Researcher: The surface this antibody Fv covers on its target, a phage protein, spans strands, helices and nearby loops rich in charged side chains.

The target is: MGIGTDEWVEILTLDQLRYARDQMDKKIKTAEAQPKRCVWRVCRGGLAEENYREEDFEKAAEHLVRIFKEHFIEEAKAFVDHHYGTLRFEREIPHISVELATQFEYDNEWFPAET

The starting Fv is: VH: EVKLHQSGAELVNPGASVKISCKAPGYKNVSYYLEWVKQRPGHGLEWIGEIVTGNGNTNYNEKFKDKATFTADTSSNTAYMQLSSLTSDDSAVYYCAKTPFHYWGQGTTVTVSS VL: DIELTQSPSSMYASLGERVTITCKASQDIGKSLNWFQQKPGKSPKTLIYHADSLDDGVPSRFSGSGSGQDYSLIISSLEFEDMGIYYCLQKYKRPFTFGGGTKLELK

This is the structural model for those sequences.
Amino acid sequence: MGIGTDEWVEILTLDQLRYARDQMDKKIKTAEAQPKRCVWRVCRGGLAEENYREEDFEKAAEHLVRIFKEHFIEEAKAFVDHHYGTLRFEREIPHISVELATQFEYDNEWFPAET
Amino acid sequence: EVKLHQSGAELVNPGASVKISCKAPGYKNVSYYLEWVKQRPGHGLEWIGEIVTGNGNTNYNEKFKDKATFTADTSSNTAYMQLSSLTSDDSAVYYCAKTPFHYWGQGTTVTVSS
Amino acid sequence: DIELTQSPSSMYASLGERVTITCKASQDIGKSLNWFQQKPGKSPKTLIYHADSLDDGVPSRFSGSGSGQDYSLIISSLEFEDMGIYYCLQKYKRPFTFGGGTKLELK
Repeated sequence: MGIGTDEWVEILTLDQLRYARDQMDKKIKTAEAQPKRCVWRVCRGGLAEENYREEDFEKAAEHLVRIFKEHFIEEAKAFVDHHYGTLRFEREIPHISVELATQFEYDNEWFPAET
Repeated sequence: EVKLHQSGAELVNPGASVKISCKAPGYKNVSYYLEWVKQRPGHGLEWIGEIVTGNGNTNYNEKFKDKATFTADTSSNTAYMQLSSLTSDDSAVYYCAKTPFHYWGQGTTVTVSS
Repeated sequence: DIELTQSPSSMYASLGERVTITCKASQDIGKSLNWFQQKPGKSPKTLIYHADSLDDGVPSRFSGSGSGQDYSLIISSLEFEDMGIYYCLQKYKRPFTFGGGTKLELK
């Protein structure tokens, strides 16, 4: 009978489980203490169109203005043409949202180098 | 600055199909409008249609609804346009553009042989 | 479909000259009009969006104006690098449509 990843937890002693939990708790506390940076997300229609670095808020703002100038009129007219679309229109209003990330997450998850 | 990279030139037989790719630089969890445009010498520019890459929603120009099919692969941040039942009228340069028409690909030349 | 009529279809101009290219829409398009420049063998480059907003990295000698059905692209002082074909595009209503283009050549 083979041992998979999930089976390792099932065969650990109570002391081994406590040690693993304590090690995971330490790592989580260290990660939570690290400084975090903002990711500005330019969103439209419930989806992020672009992610911007903390220092690039002005680019995010310009992007949002471009969306309003180029797409908002069409979305507003679709709302007027379809009375039932009020809730969808509100959800689809372009906006900037924020995510917090460690420097590691910035470099490896949010803004990775091209592969 | 975002740069779009399109697949290379295609030489294809009449009646065949071709699939053109358009790749944007990798960004985590992004979705945008990707536009497809056809340019023939002496015929200017024609909008083929668009895809929202994150959810796959499409809008086709009626002229091209039976010619073009759009797909997208969010894991590779790559959009695709397949052109079917090719004729000489389909010989053109095809462009992709993002956000909307602010960033253009370099173009993909499709030549349908006679 | 919304038609865009560009004028002139081609023109010659001298360095330093003020150049005006027009785009007339078949209906009111609410300033949802972009201008593009295309040089031989190159992809289009966005110049103006929303009738009068200058795109990033575009020289300030380019400007746009207009509303309703009548739009203009203006080059305040023509430079050698401005040679090429200029297109307008409406994004008011699908299908999006382009003007026929204006070829700008050095005199």

How do they meet?

Modeller: All structures and outcomes here are computed, not measured. Numbering is sequential along each chain; binder residues carry VH or VL, and the rest are the target's. CDR-H1 lies along Leu47 to Asn51 and reaches Glu109 and Trp110. CDR-H3 meets Glu50 and Glu70, while VL covers the helical face bearing Arg66, Lys69 and Glu70.

Researcher: The first step is VH Y32R, replacing a CDR-H1 tyrosine that rests against Glu49. Could it weaken the interaction?

Modeller: Yes, it is predicted to, so the starting design remains the incumbent. No reliable pose emerges. Arginine might seem suited to a glutamate neighbour, but the ring's packing may matter more than charge.

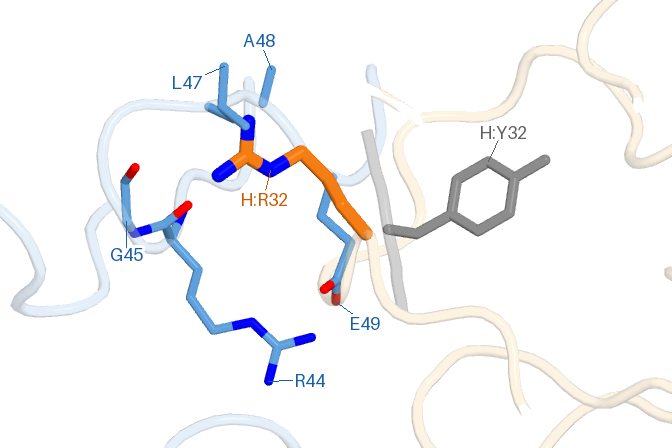
VH Y32R is overlaid on the earlier pose, with the old side chain gray, the new one orange, and target residues including Arg44 and Glu49 blue. Only one of the repeated predictions is pictured each time, with dashes for its possible hydrogen bonds; only those that persist from model to model count as bonds in the text.

Researcher: VH Lys28 forms a salt bridge with Glu109, lies against Trp110 and has a backbone hydrogen bond with Asn51. Estimate whether VH K28M improves, impairs or maintains binding.

Modeller: It likely impairs binding in the model and is dropped. The new contacts are uncertain, but methionine keeps a long chain without the charge, so losing the salt bridge is a plausible cause.

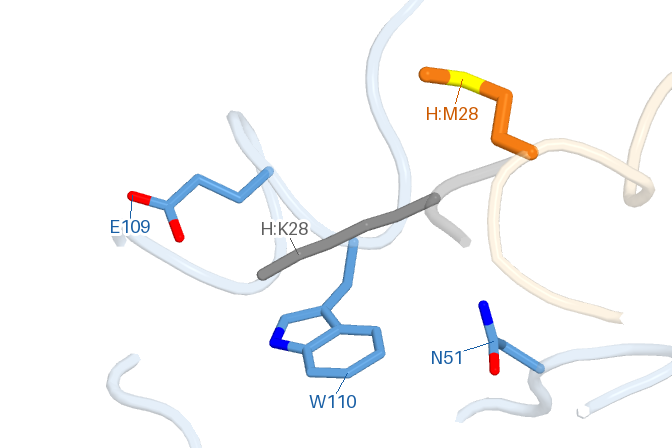
VH K28M is overlaid on the earlier pose beside Asn51, Glu109 and Trp110.

Researcher: VH Ser31 touches Leu47 and pairs backbone to backbone with Ala48. Can you tell me whether VH S31T makes a weaker binder?

Modeller: Yes, a weaker one by prediction, so serine stays. The variant cannot be placed with confidence. Threonine's extra methyl may crowd the closely paired backbones.

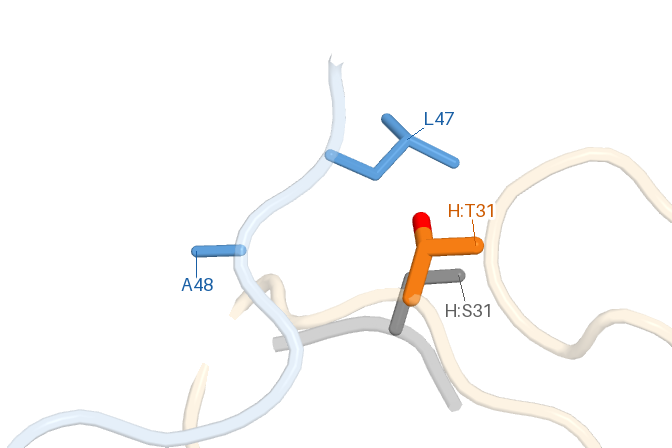
VH S31T is overlaid on the earlier pose beside Leu47 and Ala48.

Researcher: VH Asn29 has a backbone hydrogen bond with Arg41, and VH Pro100 in CDR-H3 touches Glu70. Could VH N29D with VH P100Y weaken the interaction?

Modeller: Unlikely; the pair is predicted to strengthen it and gives the new incumbent. VH Asp29 keeps the backbone bond. VH Tyr100 hydrogen-bonds to Arg44 and Glu49 and nestles against Glu49, Arg66, Ile67, Glu70 and His71. The ring may fill space between strand and helix, and aspartate may suit the positive Arg41, but their contributions cannot be separated.

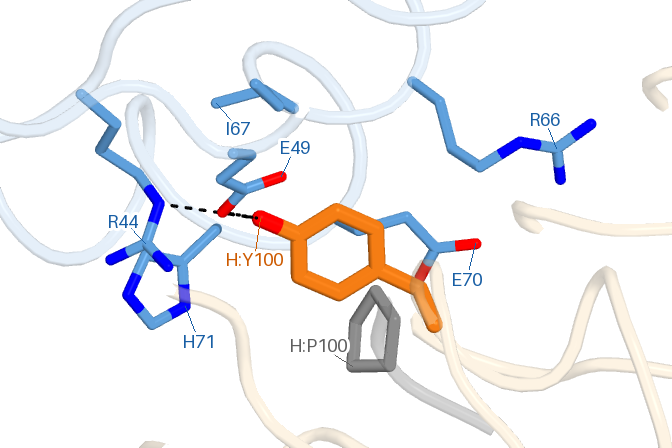
VH P100Y is shown among Arg44, Glu49, Arg66, Ile67, Glu70 and His71.

Researcher: VH Tyr33 leans on Arg44, and VL Tyr92 in CDR-L3 now touches Glu74. Estimate the effect of VH Y33R with VL Y92D.

Modeller: Predicted binding is greatly impaired, and both are discarded. There is no dependable pose. Each change puts a like charge near the old ring's partner, so either could cause repulsion.

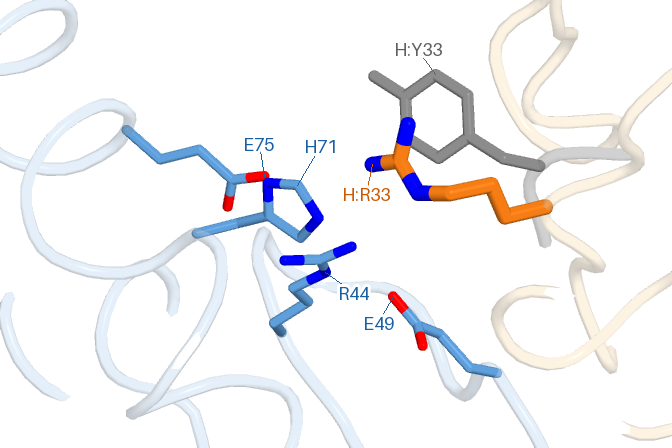
VH Y33R is shown with Arg44, Glu49, His71 and Glu75.

Researcher: VH Asp29 has its backbone bond with Arg41, and VH Ser31 meets Leu47 and Ala48. Might VH D29L with VH S31Y make a weaker binder?

Modeller: Yes, far weaker by prediction, so the incumbent stands. No convincing arrangement emerges. Tyrosine may be too bulky for the backbone pairing, consistent with the threonine result, though losing aspartate could also contribute.

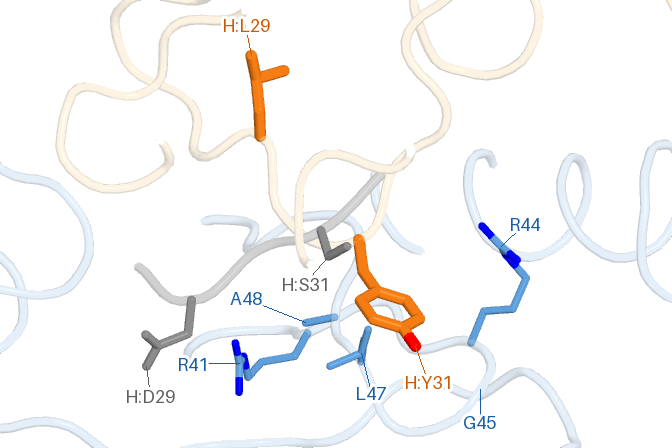
VH S31Y and VH D29L are overlaid on the earlier pose near Arg41, Leu47 and Ala48.

Researcher: VH Thr99 in CDR-H3 sits against His63. Could VH T99H weaken the interaction?

Modeller: Unlikely; predicted binding stays similar, and the change is not adopted. Histidine keeps the His63 contact, touches Glu49 and hydrogen-bonds to Glu50, while VH Tyr32 regains contact with Glu49. However, VH Tyr100 loses Arg66 and Ile67, and VL Asp55 loses its salt bridge to Arg66. The gains and losses may cancel.

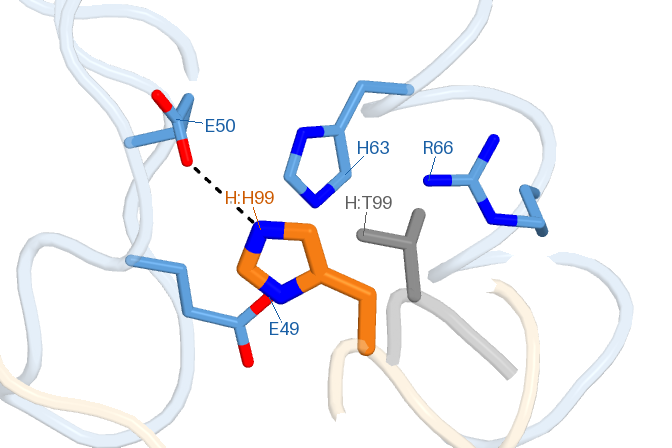
VH T99H is shown with Glu49, Glu50, His63 and Arg66.

Researcher: VH Gly26 in CDR-H1 only grazes Trp110 and Pro112. Estimate whether VH G26T improves, impairs or maintains binding.

Modeller: It is expected to maintain binding, leaving the incumbent in place. Threonine settles against Pro112, apparently too small a gain to matter alone.

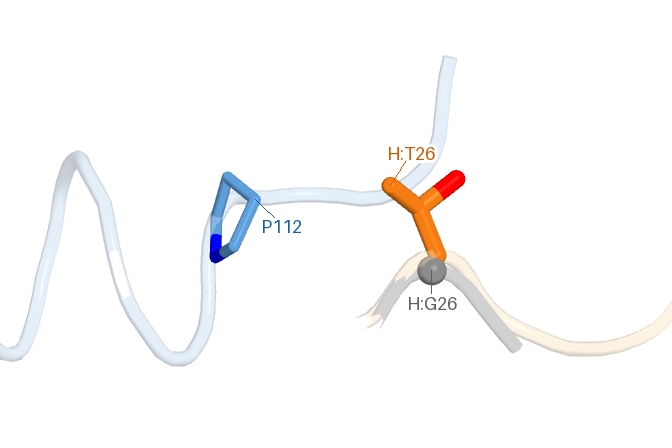
VH G26T is shown beside Pro112.

Researcher: VH Tyr27 rests on Glu50. Would VH Y27R, combined with VH G26T and VH T99H at the sites near Pro112 and His63, make a weaker binder?

Modeller: Not weaker; predicted stronger, in fact, and all three enter the incumbent. VH Arg27 lies against Phe111 and forms a salt bridge with Glu114, although the positive Arg53 is close. VH Thr26 touches Pro112 and has a backbone hydrogen bond with Glu114. VH His99 again meets Glu49, Glu50 and His63, while VH Tyr100 loses its hydrogen bonds and its Arg66 contact. Arginine plausibly suits this acidic neighbourhood, but it may depend on the two changes that are neutral alone.

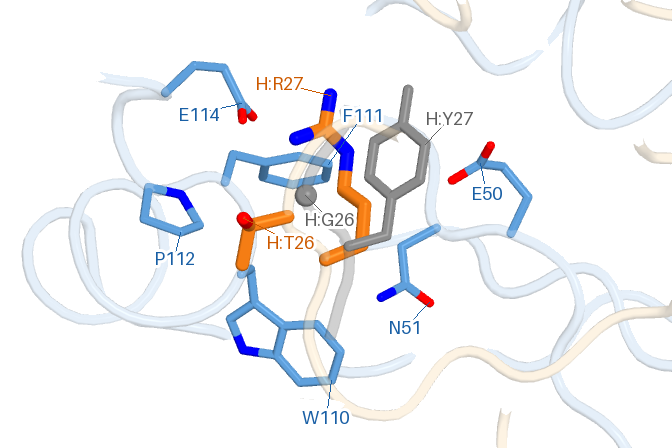
VH Y27R and VH G26T are shown with Glu50, Phe111, Pro112 and Glu114.

Researcher: VH Tyr32 touches Glu49, VH Tyr100 touches Glu70 and His71, and VL Tyr92 now has no lasting partner. Could VH Y32H, VH Y100F and VL Y92F together weaken the interaction?

Modeller: Yes, the predicted loss is large, and none is kept. Without a trustworthy pose, contacts cannot explain it. All three remove a tyrosine hydroxyl, and histidine also shrinks the ring, but no single change can be blamed.

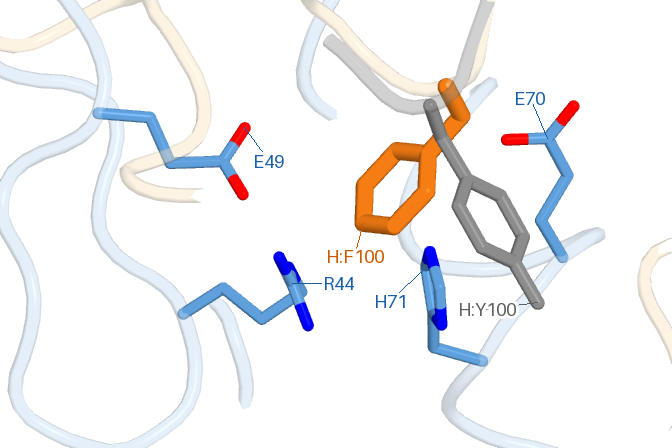
VH Y100F is overlaid on the earlier pose near Arg44, Glu49, Glu70 and His71.

Researcher: VH Arg27 meets Phe111 and Glu114, and VH Asp29 meets Arg41. Estimate the effect of reverting both, with VH R27Y and VH D29N.

Modeller: Modelled binding is impaired, so the incumbent holds. Tyrosine touches Glu50 and Phe111 but has no salt bridge to Glu114, and asparagine keeps the Arg41 backbone bond. Losing either charge could be responsible.

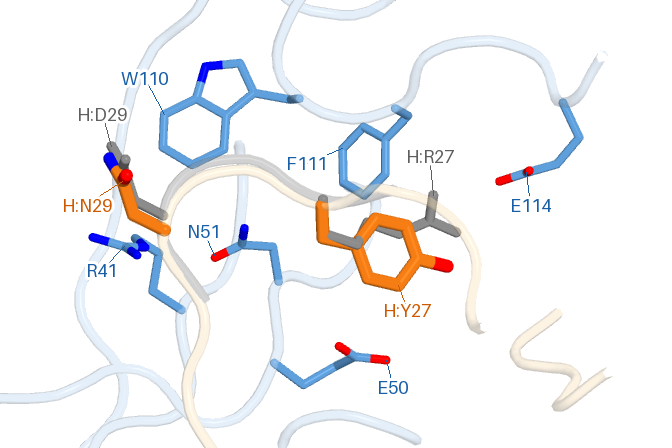
VH R27Y and VH D29N are shown with Arg41, Glu50, Phe111 and Glu114.

Researcher: VH Thr26 contacts Pro112 and Glu114, while VH Asp29 bonds with Arg41. Can you tell me whether VH T26G with VH D29I makes a weaker binder?

Modeller: Yes, it is computed to be weaker and is set aside. Glycine merely brushes Glu109, Trp110 and Pro112, while isoleucine keeps the backbone bond. VH Arg27 shifts from Phe111 to Glu109, VH Val30 gains Ala48, and VH Lys28 loses backbone bonds with Arg41 and Asn51. The pair seems to reseat CDR-H1 less favorably.

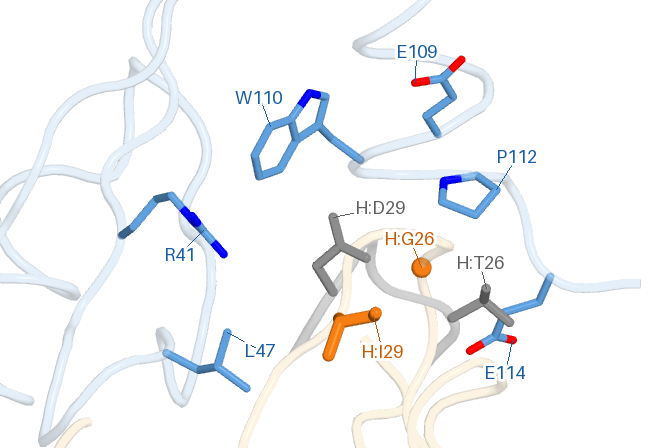
VH T26G and VH D29I are shown with Arg41, Glu109, Trp110 and Pro112.

Researcher: VH His99 sits against Glu49 and His63 and hydrogen-bonds to Glu50. Could VH H99R weaken the interaction?

Modeller: Yes, that is the prediction, so histidine stays. Arginine retains only Glu49. VH Tyr100 regains its Arg44 bond and VL Asp55 its Arg66 bridge, but VH Arg27 loses Phe111 and VH Lys28 its Glu109 bridge. Despite the nearby acids, this site may fit threonine or histidine better than a long cation.

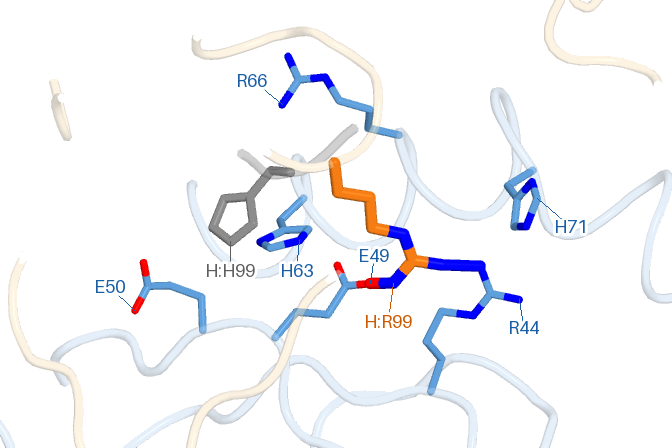
VH H99R is shown with Glu49, Glu50 and His63.

Researcher: VH Lys28 engages Arg41, Asn51, Glu109 and Trp110, and VH Tyr32 rests on Glu49. Estimate what VH K28Y with VH Y32H does to binding.

Modeller: It is predicted to impair binding severely, and neither is retained. The pose is unresolved. Losing the lysine's charge or the tyrosine's packing would each fit the earlier single changes at these positions.

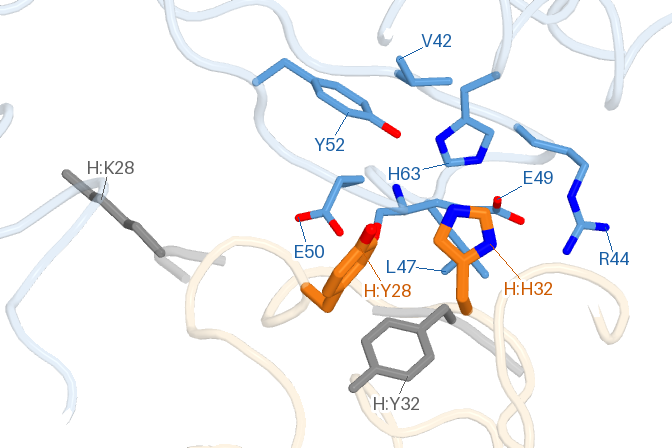
VH K28Y and VH Y32H are overlaid on the earlier pose near Arg44, Glu49 and Glu50.

Researcher: VL Phe96 in CDR-L3 has no consistent contact with the target. Might VL F96W make a weaker binder?

Modeller: Not weaker; stronger by prediction, and it joins the incumbent. Tryptophan only skims Glu74, but VH Tyr33 gains contact with His71, and VH Tyr100 recovers its packing and hydrogen bond with Glu49. The larger ring may act indirectly, by supporting the VH loops.

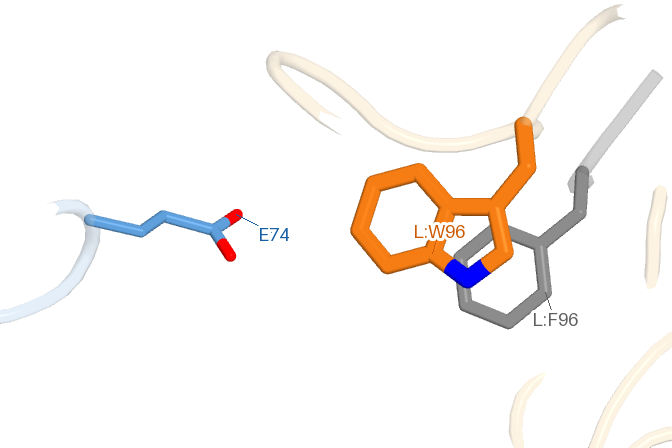
VL F96W is shown beside Glu74.

Researcher: Which design comes out best overall?

Modeller: This incumbent, carrying VH G26T, Y27R, N29D, T99H and P100Y with VL F96W. It is predicted to bind far better than the start, with a confidently modelled interface.

Its sequence is: VH: EVKLHQSGAELVNPGASVKISCKAPTRKDVSYYLEWVKQRPGHGLEWIGEIVTGNGNTNYNEKFKDKATFTADTSSNTAYMQLSSLTSDDSAVYYCAKHYFHYWGQGTTVTVSS VL: DIELTQSPSSMYASLGERVTITCKASQDIGKSLNWFQQKPGKSPKTLIYHADSLDDGVPSRFSGSGSGQDYSLIISSLEFEDMGIYYCLQKYKRPWTFGGGTKLELK

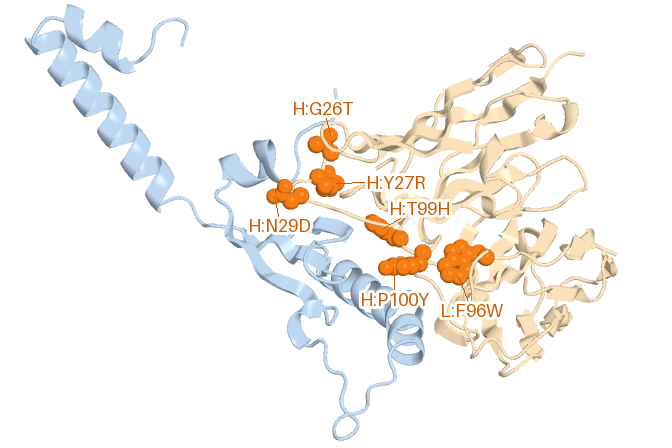
The whole final complex shows the target in pale blue and the binder in pale orange, with side chains that differ from the start as orange spheres.

Researcher: What does this target want from a binder?

Modeller: The predictions favor a CDR-H1 that follows the target's backbone closely and complements its charges. That means VH Lys28 for Glu109, a small VH Ser31 at Ala48, and tyrosines at VH 32 and 33 against Glu49 and Arg44. VH Thr26, VH Arg27 and VH Asp29 are favored in combinations, with the arginine finally pairing with Glu50.

In CDR-H3, they favor a compact polar residue at VH 99 and a tyrosine at VH 100 spanning strand and helix, perhaps supported by VL Trp96. Salt bridges from VH Lys98 to Glu50, VL Asp55 to Arg66 and VL Lys91 to Glu70 also line the modelled interface, though no step tests them.

The predictions argue against removing the charge at VH 28, enlarging VH 31, or placing arginine at VH 32 or 99 merely because a glutamate is near. Aliphatic residues at VH 29, and like charges facing Arg44 or Glu74, also look unfavorable, although that evidence comes only from combined changes.